# Redesigning a nanobody against CyaY

The target was the iron-sulfur cluster assembly protein CyaY from Sutterellaceae.

Target sequence: MTETEFLEASEALMQQVENAVDAAELDVECDRTGNVLTIEADSGEQIVINRHTPTQQMWLATRKGGLHFENSDGKWRNTRDGTTFESALQAALNFVCEEDVSFSLD

Starting nanobody, numbered sequentially along the chain: QVQLVESGGGLVRPGGSLRLSCAASGSSSTAALMGWYRQAPGKQRELVARIYIDGDTDYADSVKGRFTISRDNAKNAVYLQMNSLKPEDTAVYYCNAFLIGRDAGDYWGQGTQVTVSS

In silico complex, binder last:
């Protein structure tokens, strides 16, 4: 994947996340600064999403740890276990919101 | 201001050892991930090793069995013990930390040169 292709795909994913979080009407604040998207729940717990250009990965972290995603054939999958970015984001939202929340990137 | 400060690089003969250290200063925020990357002249930066907050690790295949990553969460520090060094390990080594909390973000050190030569 070229750097330009990575920047376009990662930007699309970050905007998709912002839109989906807004559409889900969750009690979280979503804030974007450059390559970093932060989703903060009322508890102060955060999901931090980072566009990591040197590795061409999307990174996602909470207090429980971090995950790395690579794009393969238009899909973002965890480099360690192959789980999708959407499923990881759902789990992170459940964690920071302290409940099972309704959420979909689609 | 959050700064990552590397130390421990230098010149070493083949078969030798070096220990790299990196600490995040200016923040008490938790590092979800810390790691070491390297870039040789004319090459892309590549992962060497990274360590997760729970202590789990990833290593590049080329360094497995020779390098060991560790972290000290109280100091926000990460270490790379490099044994059985080879000329192909010659590169600039960069510390990386992904912080969460007050100083959330992705941070890189300035790099430290490691040269393995006769």
């Amino acid at each position: 994947m070229t750097e330009t292709e990575f920047l376009e795909a990662s930007e699309a994913l970050m905007q998709q996340v912002e839109n989906a979080v807004d559409a889900a009407e969750l009690d979280v604040e979503c804030d974007r600064t450059g390559n970093v998207l932060t989703i903060e729940a009322d508890s102060g717990e955060q999901i931090v999403i980072n566009r990591h250009t040197p590795t061409q990965q999307m990174w996602l972290a909470t207090r429980k740890g971090g995950l790395h995603f690579e794009n393969s054939d238009g899909k973002w999958r965890n480099t360690r276990d192959g789980t999708t970015f959407e499923s990881a984001l759902q789990a992170a939202l459940n964690f920071v919101c302290e409940e099972d929340v309704s959420f979909s990137l689609d | 201001q959050v700064q990552l400060v590397e130390s421990g690089g230098g010149l070493v003969r083949p078969g030798g050892s070096l220990r790299l250290s990196c600490a995040a200063s200016g923040s008490s925020s938790t590092a979800a991930l810390m790691g070491w990357y390297r870039q040789a002249p004319g090459k892309q930066r590549e992962l060497v090793a990274r360590i997760y907050i729970d202590g789990d690790t990833d290593y590049a295949d080329s360094v497995k069995g020779r390098f060991t990553i560790s972290r000290d969460n109280a100091k926000n520090a990460v270490y790379l013990q490099m044994n059985s060094l080879k000329p192909e390990d010659t590169a600039v080594y960069y510390c990386n930390a992904f912080l969460i909390g007050r100083d959330a973000g992705d941070y890189w050190g300035q790099g430290t040169q490691v040269t393995v030569s006769s």

All structures, and all gains or losses in binding, were computed rather than measured.

## The binder's CDR loops

The first round changed binder Phe98 to Ile in CDR3. The starting nanobody could not be placed reliably on CyaY, so its contacts were unknown. The replacement was predicted to weaken binding. The variant had no dependable placement either, leaving the loss unexplained.

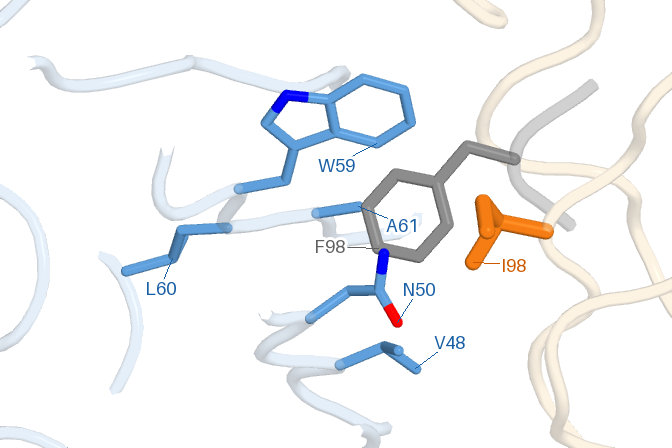
Binder Phe98 (gray) to Ile (orange), with target residues including Val48, Asn50 and Trp59 in blue. Dashes in these pictures mark polar contacts in a single prediction; a bond that most other predictions lack is treated as absent in the text.

Next came Tyr52 to Thr in CDR2, again with no known contacts. In this binder, the replacement reduced predicted binding. No credible complex emerged to show why.

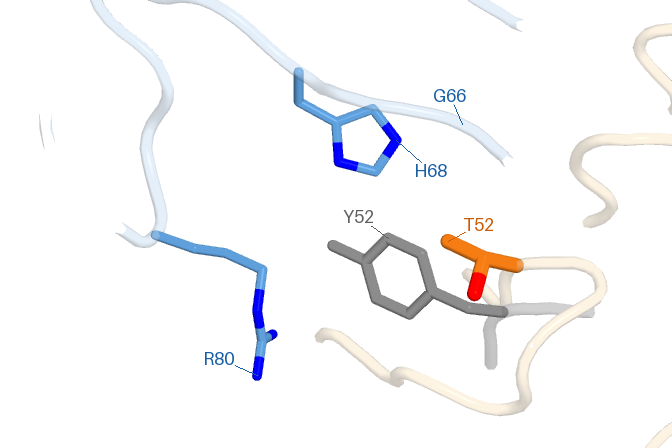
Binder Tyr52 to Thr, with target Gly66, His68 and Arg80.

Round three changed binder Asn96 to Ser in CDR3, still on the starting sequence. In the prediction, the change seemed to hurt. The binding mode stayed unresolved, and Asn96 was kept.

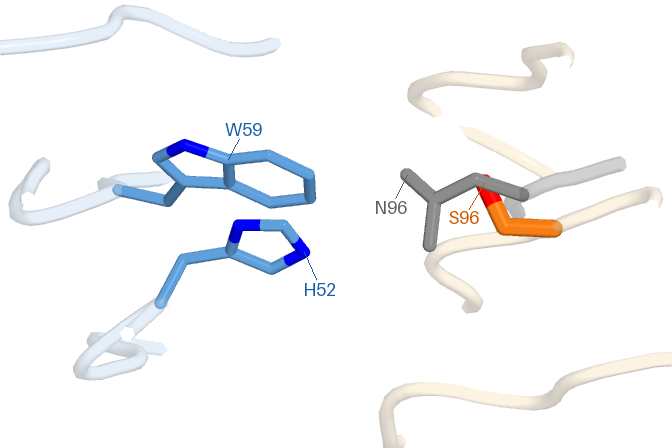
Binder Asn96 to Ser, with target His52 and Trp59.

## CDR1 and accompanying positions

Round four changed binder Leu33 to Phe in CDR1, where the leucine's partners were likewise unknown. The expected effect on affinity was beneficial, and this became the parent sequence, the base for further replacements. The nanobody now had a defined placement, with its Phe33 against target Trp59, Gly66 and His68. The broad ring probably suited a patch formed by aromatic side chains and the exposed backbone of a glycine.

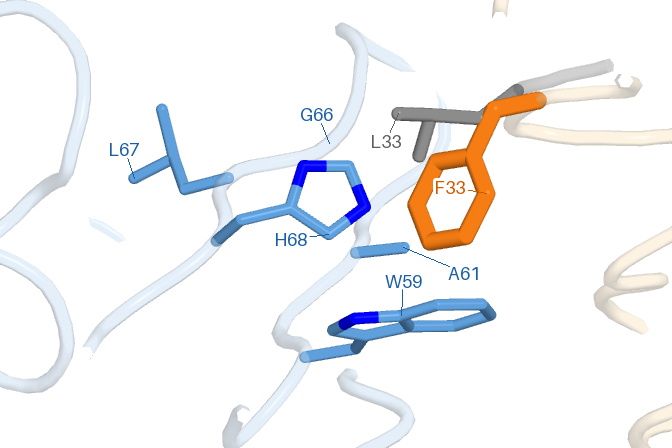
Binder Leu33 to Phe, with target Trp59, Gly66 and His68.

Round five combined binder Phe33 to His, Thr57 to Asn and Gly101 to Lys. Phe33 had covered that patch, Thr57 had grazed target Arg80, and Gly101 had made a backbone hydrogen bond to target Gln46. Where these replacements were made, modelled affinity fell sharply, and the placement became uncertain. Histidine may have been too polar, or CDR3 may have needed glycine's flexibility, but the effects could not be separated.

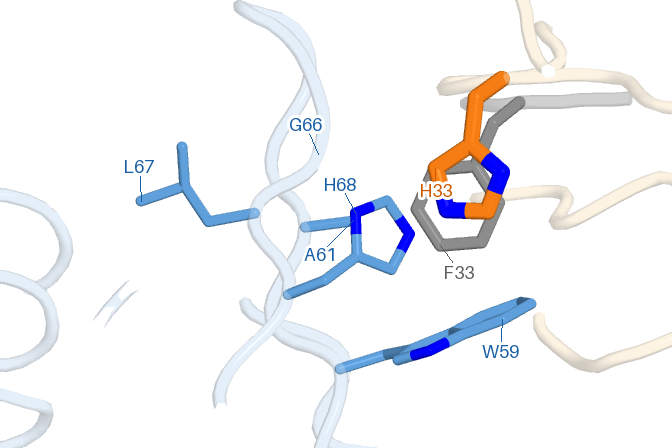
Binder Phe33 to His, with target Trp59, Gly66 and His68.

Round six tried binder Ala32 to Gly, Phe33 to Leu and Leu99 to Phe. Beside Phe33 on the target's Trp59 patch, Ala32 had brushed target Ala61, while Leu99 had no lasting partner. Applied to this binder, the set was predicted to be strongly detrimental. No reliable complex remained. Undoing round four probably contributed, and a glycine could also have loosened CDR1.

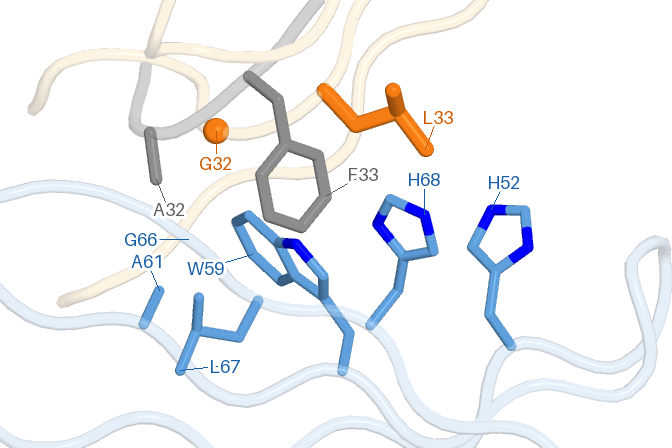
Binder Phe33 to Leu and Ala32 to Gly, with target Trp59, Ala61 and His68.

Round seven paired binder Phe33 to Leu with Ile53 to Asp. The ring had rested on the same patch, and Ile53 in CDR2 had skimmed target Arg63, Lys64 and Gly65. The pair greatly weakened computed binding and left no trustworthy placement. Any attraction between aspartate and that basic loop apparently failed to offset losing the ring.

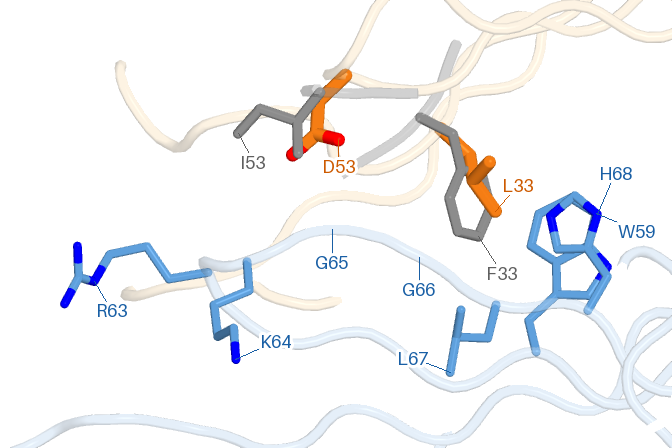
Binder Phe33 to Leu and Ile53 to Asp, with target Trp59, Arg63 and Lys64.

Round eight altered the same contacts through binder Phe33 to Leu and Ile53 to Ser, adding Asp103 to Gly at a CDR3 position with no stable partner. In this binder, the combination reduced predicted binding, though less severely. The complex was again unresolved. Leu33 was the common suspect in these three rounds, and the parent sequence kept Phe33.

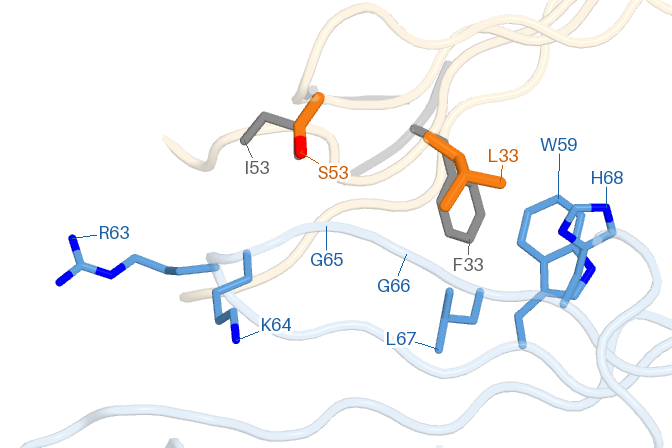
Binder Phe33 to Leu and Ile53 to Ser, with target Trp59, Lys64 and His68.

## CDR3 and the target's sheet

Round nine changed binder Phe33 to Ile, Phe98 to Leu and Ile100 to Val. Phe33 had contacted target Trp59, Gly66 and His68; Phe98, target Val48, Asn50, Trp59 and Ala61; and Ile100, target Val48, Thr62 and Arg63. The changes seemed to help predicted binding, and all three entered the parent sequence.

Ile33 gave up target His68 and Leu98 gave up target Ala61, while Val100 traded target Arg63 for Ala61. Elsewhere, binder Asn96 gained a hydrogen bond to target His52, and binder Trp108 met target Pro54. Smaller hydrophobic side chains may have let the nanobody settle closer to the sheet, though none could be credited alone. Position 33 evidently did not require a ring in this setting.

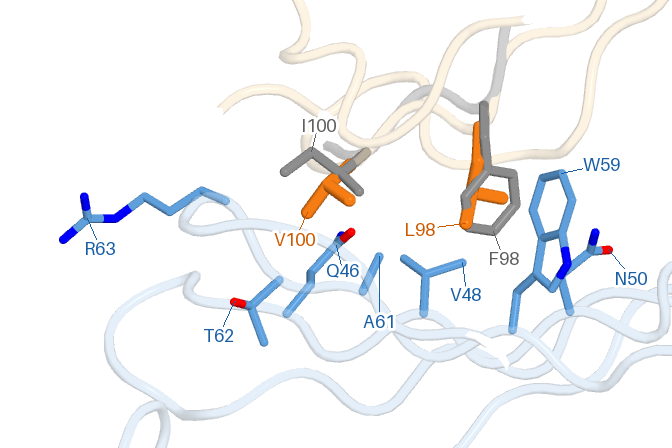
Binder Phe98 to Leu and Ile100 to Val, with target Val48, Trp59 and Ala61.

Round ten changed binder Leu98 to Lys. The leucine had lain against target Val48, Asn50 and Trp59. The expected effect on affinity was severely detrimental, and no clear binding mode survived. The likely cost was burying a charge against a largely nonpolar surface.

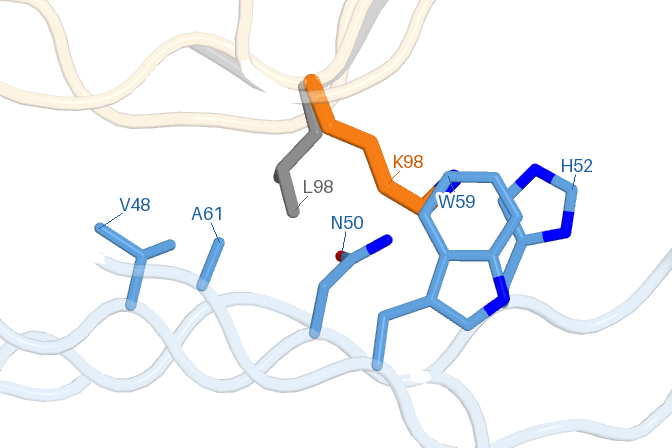
Binder Leu98 to Lys, overlaid on the parent sequence's pose, with target Val48, Asn50 and Trp59.

Round eleven changed binder Val100 to Thr, where valine had touched target Val48, Ala61 and Thr62. With this replacement, modelled affinity dropped steeply, and the nanobody lost its defined placement. Threonine has nearly valine's shape but swaps a methyl for a hydroxyl, so polarity was the probable cause. The parent sequence retained Leu98 and Val100.

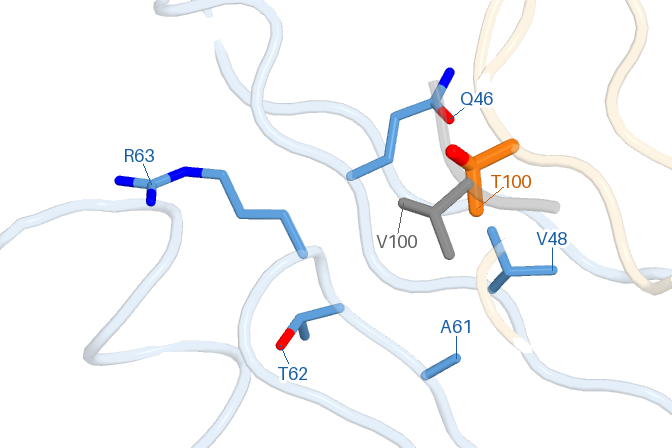
Binder Val100 to Thr, with target Val48, Ala61 and Thr62.

## CDR2 and the neighbouring sheet contacts

Round twelve combined binder Tyr52 to Gly with Asp103 to Arg. The tyrosine had leaned on target Gly66, His68 and Arg80 and hydrogen-bonded to His68, whereas Asp103 had no persistent contact. Applied to this binder, the pair was predicted to be highly beneficial, and both were carried forward.

Neither new residue touched CyaY consistently, so the contacts did not explain the gain. Removing the tyrosine might have relieved crowding, or the charge reversal might have suited a target that is acidic overall.

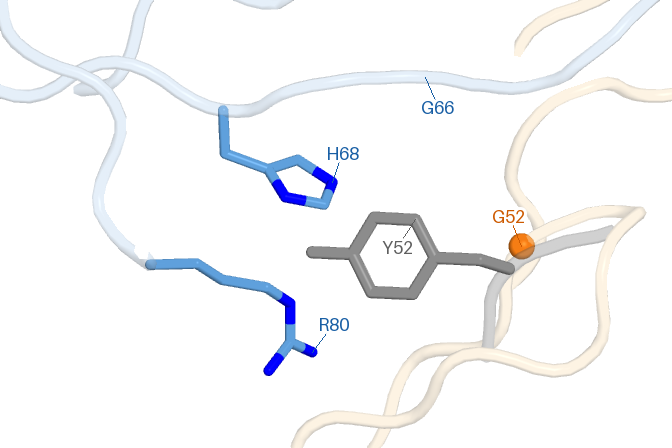
Binder Tyr52 to Gly, with target Gly66, His68 and Arg80.

Round thirteen tried binder Ile53 to Ser, Leu98 to Phe and Val100 to Ile. Ile53 had rested against target Lys64, and the other two had covered the sheet around target Val48. The set greatly weakened computed binding, leaving no dependable complex. Restoring the bulkier CDR3 residues plausibly spoiled the fit.

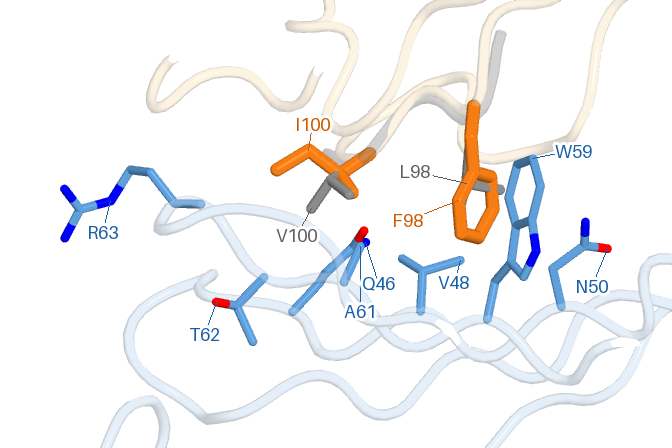
Binder Leu98 to Phe and Val100 to Ile, with target Val48, Trp59 and Ala61.

Round fourteen changed binder Ile33 to Phe, Asp56 to Trp and Asp106 to His. Ile33 had touched target Trp59 and Gly66, Asp56 had formed a salt bridge with target Arg80, and Asp106 had met target Asn50. In this binder, the replacements sharply reduced predicted binding and were dropped.

Phe33 additionally reached target Leu67 and His68, Trp56 lay against target His68 and Arg80, and His106 added target His52. However, both binder Asp56's and Asp58's salt bridges to target Arg80 disappeared, as did the hydrogen bond from binder Asn96 to target His52. The extra packing apparently could not repay those polar losses.

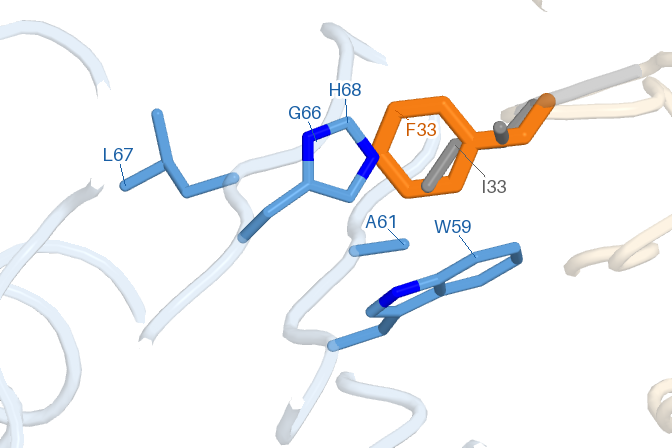
Binder Ile33 to Phe, with target Trp59, Gly66, Leu67 and His68.

Round fifteen made binder Ile53 to Ser alone, at the contact with target Lys64. The change seemed to do essentially nothing to predicted binding, and the parent sequence kept Ile53. Serine only brushed target Lys64 and Gly65, while binder Tyr37 gained contact with target Pro54. This tolerance suggested that the loss in round thirteen came mainly from the CDR3 pair.

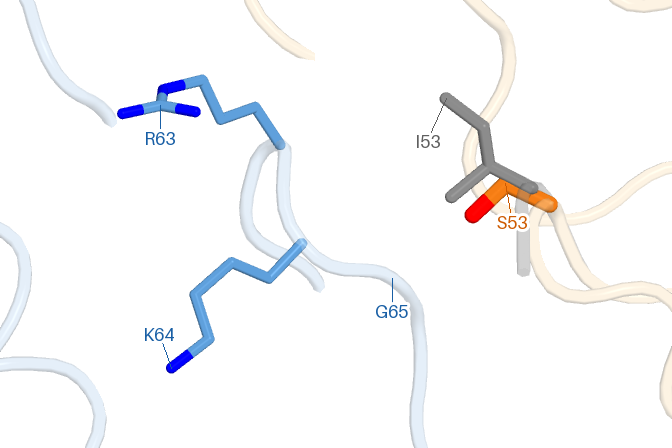
Binder Ile53 to Ser, with target Arg63, Lys64 and Gly65.

## Polar contacts around the sheet

Round sixteen changed binder Asn96 to Leu. The asparagine had hydrogen-bonded to target His52. The expected effect on affinity was strongly detrimental, and the placement became unreliable. Leucine is similar in size, but its side chain cannot hydrogen-bond. Since the shorter serine had also fared worse in the starting sequence, both the amide's reach and its polarity may have mattered.

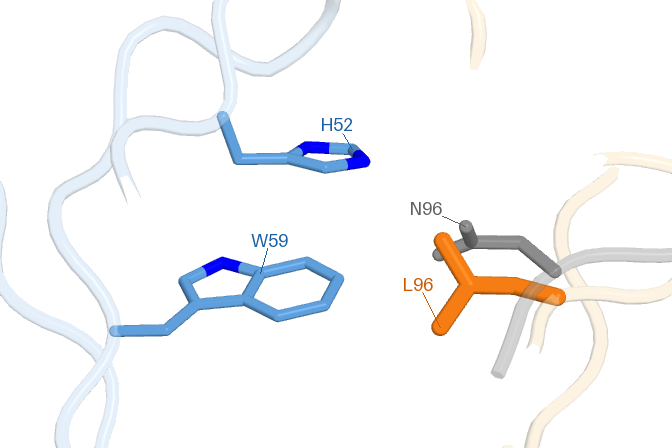
Binder Asn96 to Leu, with target His52 and Trp59.

Round seventeen paired binder Asp58 to Glu with Ala104 to Pro. Asp58 had formed a salt bridge with target Arg80, and Ala104 had lightly touched target Thr38, Gln46 and Val48. Where these replacements were made, modelled affinity slipped.

Pro104 sat against target Gln46, and binder Thr30, Ala32 and Ile33 picked up target Arg63, Gly65 and His68, respectively. Glu58, though, found no stable partner, and binder Thr57 lost its backbone hydrogen bond to target Arg80. The longer acid may have fitted poorly, or proline may have shifted the whole nanobody.

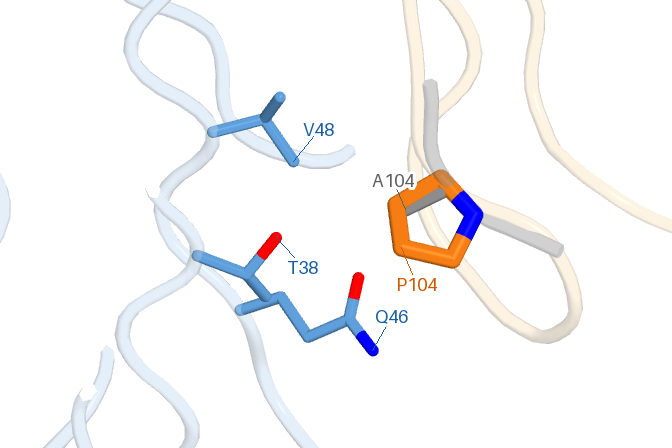
Binder Ala104 to Pro, with target Thr38, Gln46 and Val48.

## The interface as a whole

The best design came from round twelve, with a confidently modelled interface and far better predicted binding than the start. Its net replacements were Leu33 to Ile, Tyr52 to Gly, Phe98 to Leu, Ile100 to Val and Asp103 to Arg.

Final sequence: QVQLVESGGGLVRPGGSLRLSCAASGSSSTAAIMGWYRQAPGKQRELVARIGIDGDTDYADSVKGRFTISRDNAKNAVYLQMNSLKPEDTAVYYCNALLVGRRAGDYWGQGTQVTVSS

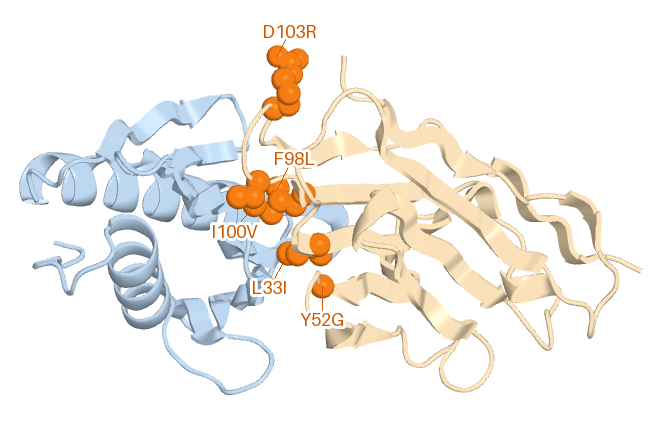
The final complex, with CyaY pale blue, the nanobody pale orange and side chains that differ from the start as orange spheres.

The predictions favored modestly sized hydrophobic side chains over CyaY's sheet: binder Ile33 and Leu98 against target Trp59, and binder Leu98 and Val100 against target Val48. Around that centre they favored well-matched polar groups, with binder Asn96 bonding to target His52 and the short acids Asp56 and Asp58 pairing with target Arg80. In the final model, binder Arg50 also hydrogen-bonded to target Gln57 and His68, while framework Tyr37 and Trp108 covered target His52, although these binder positions were never varied.

Binder Gly52 and Arg103 were favored as a pair, and position 53 tolerated serine. The predictions argued against charge at binder position 98, a hydroxyl at 100, extra bulk at both together, and replacing the amide at 96. They also disfavored combinations that gained packing at the expense of polar bonds to target Arg80.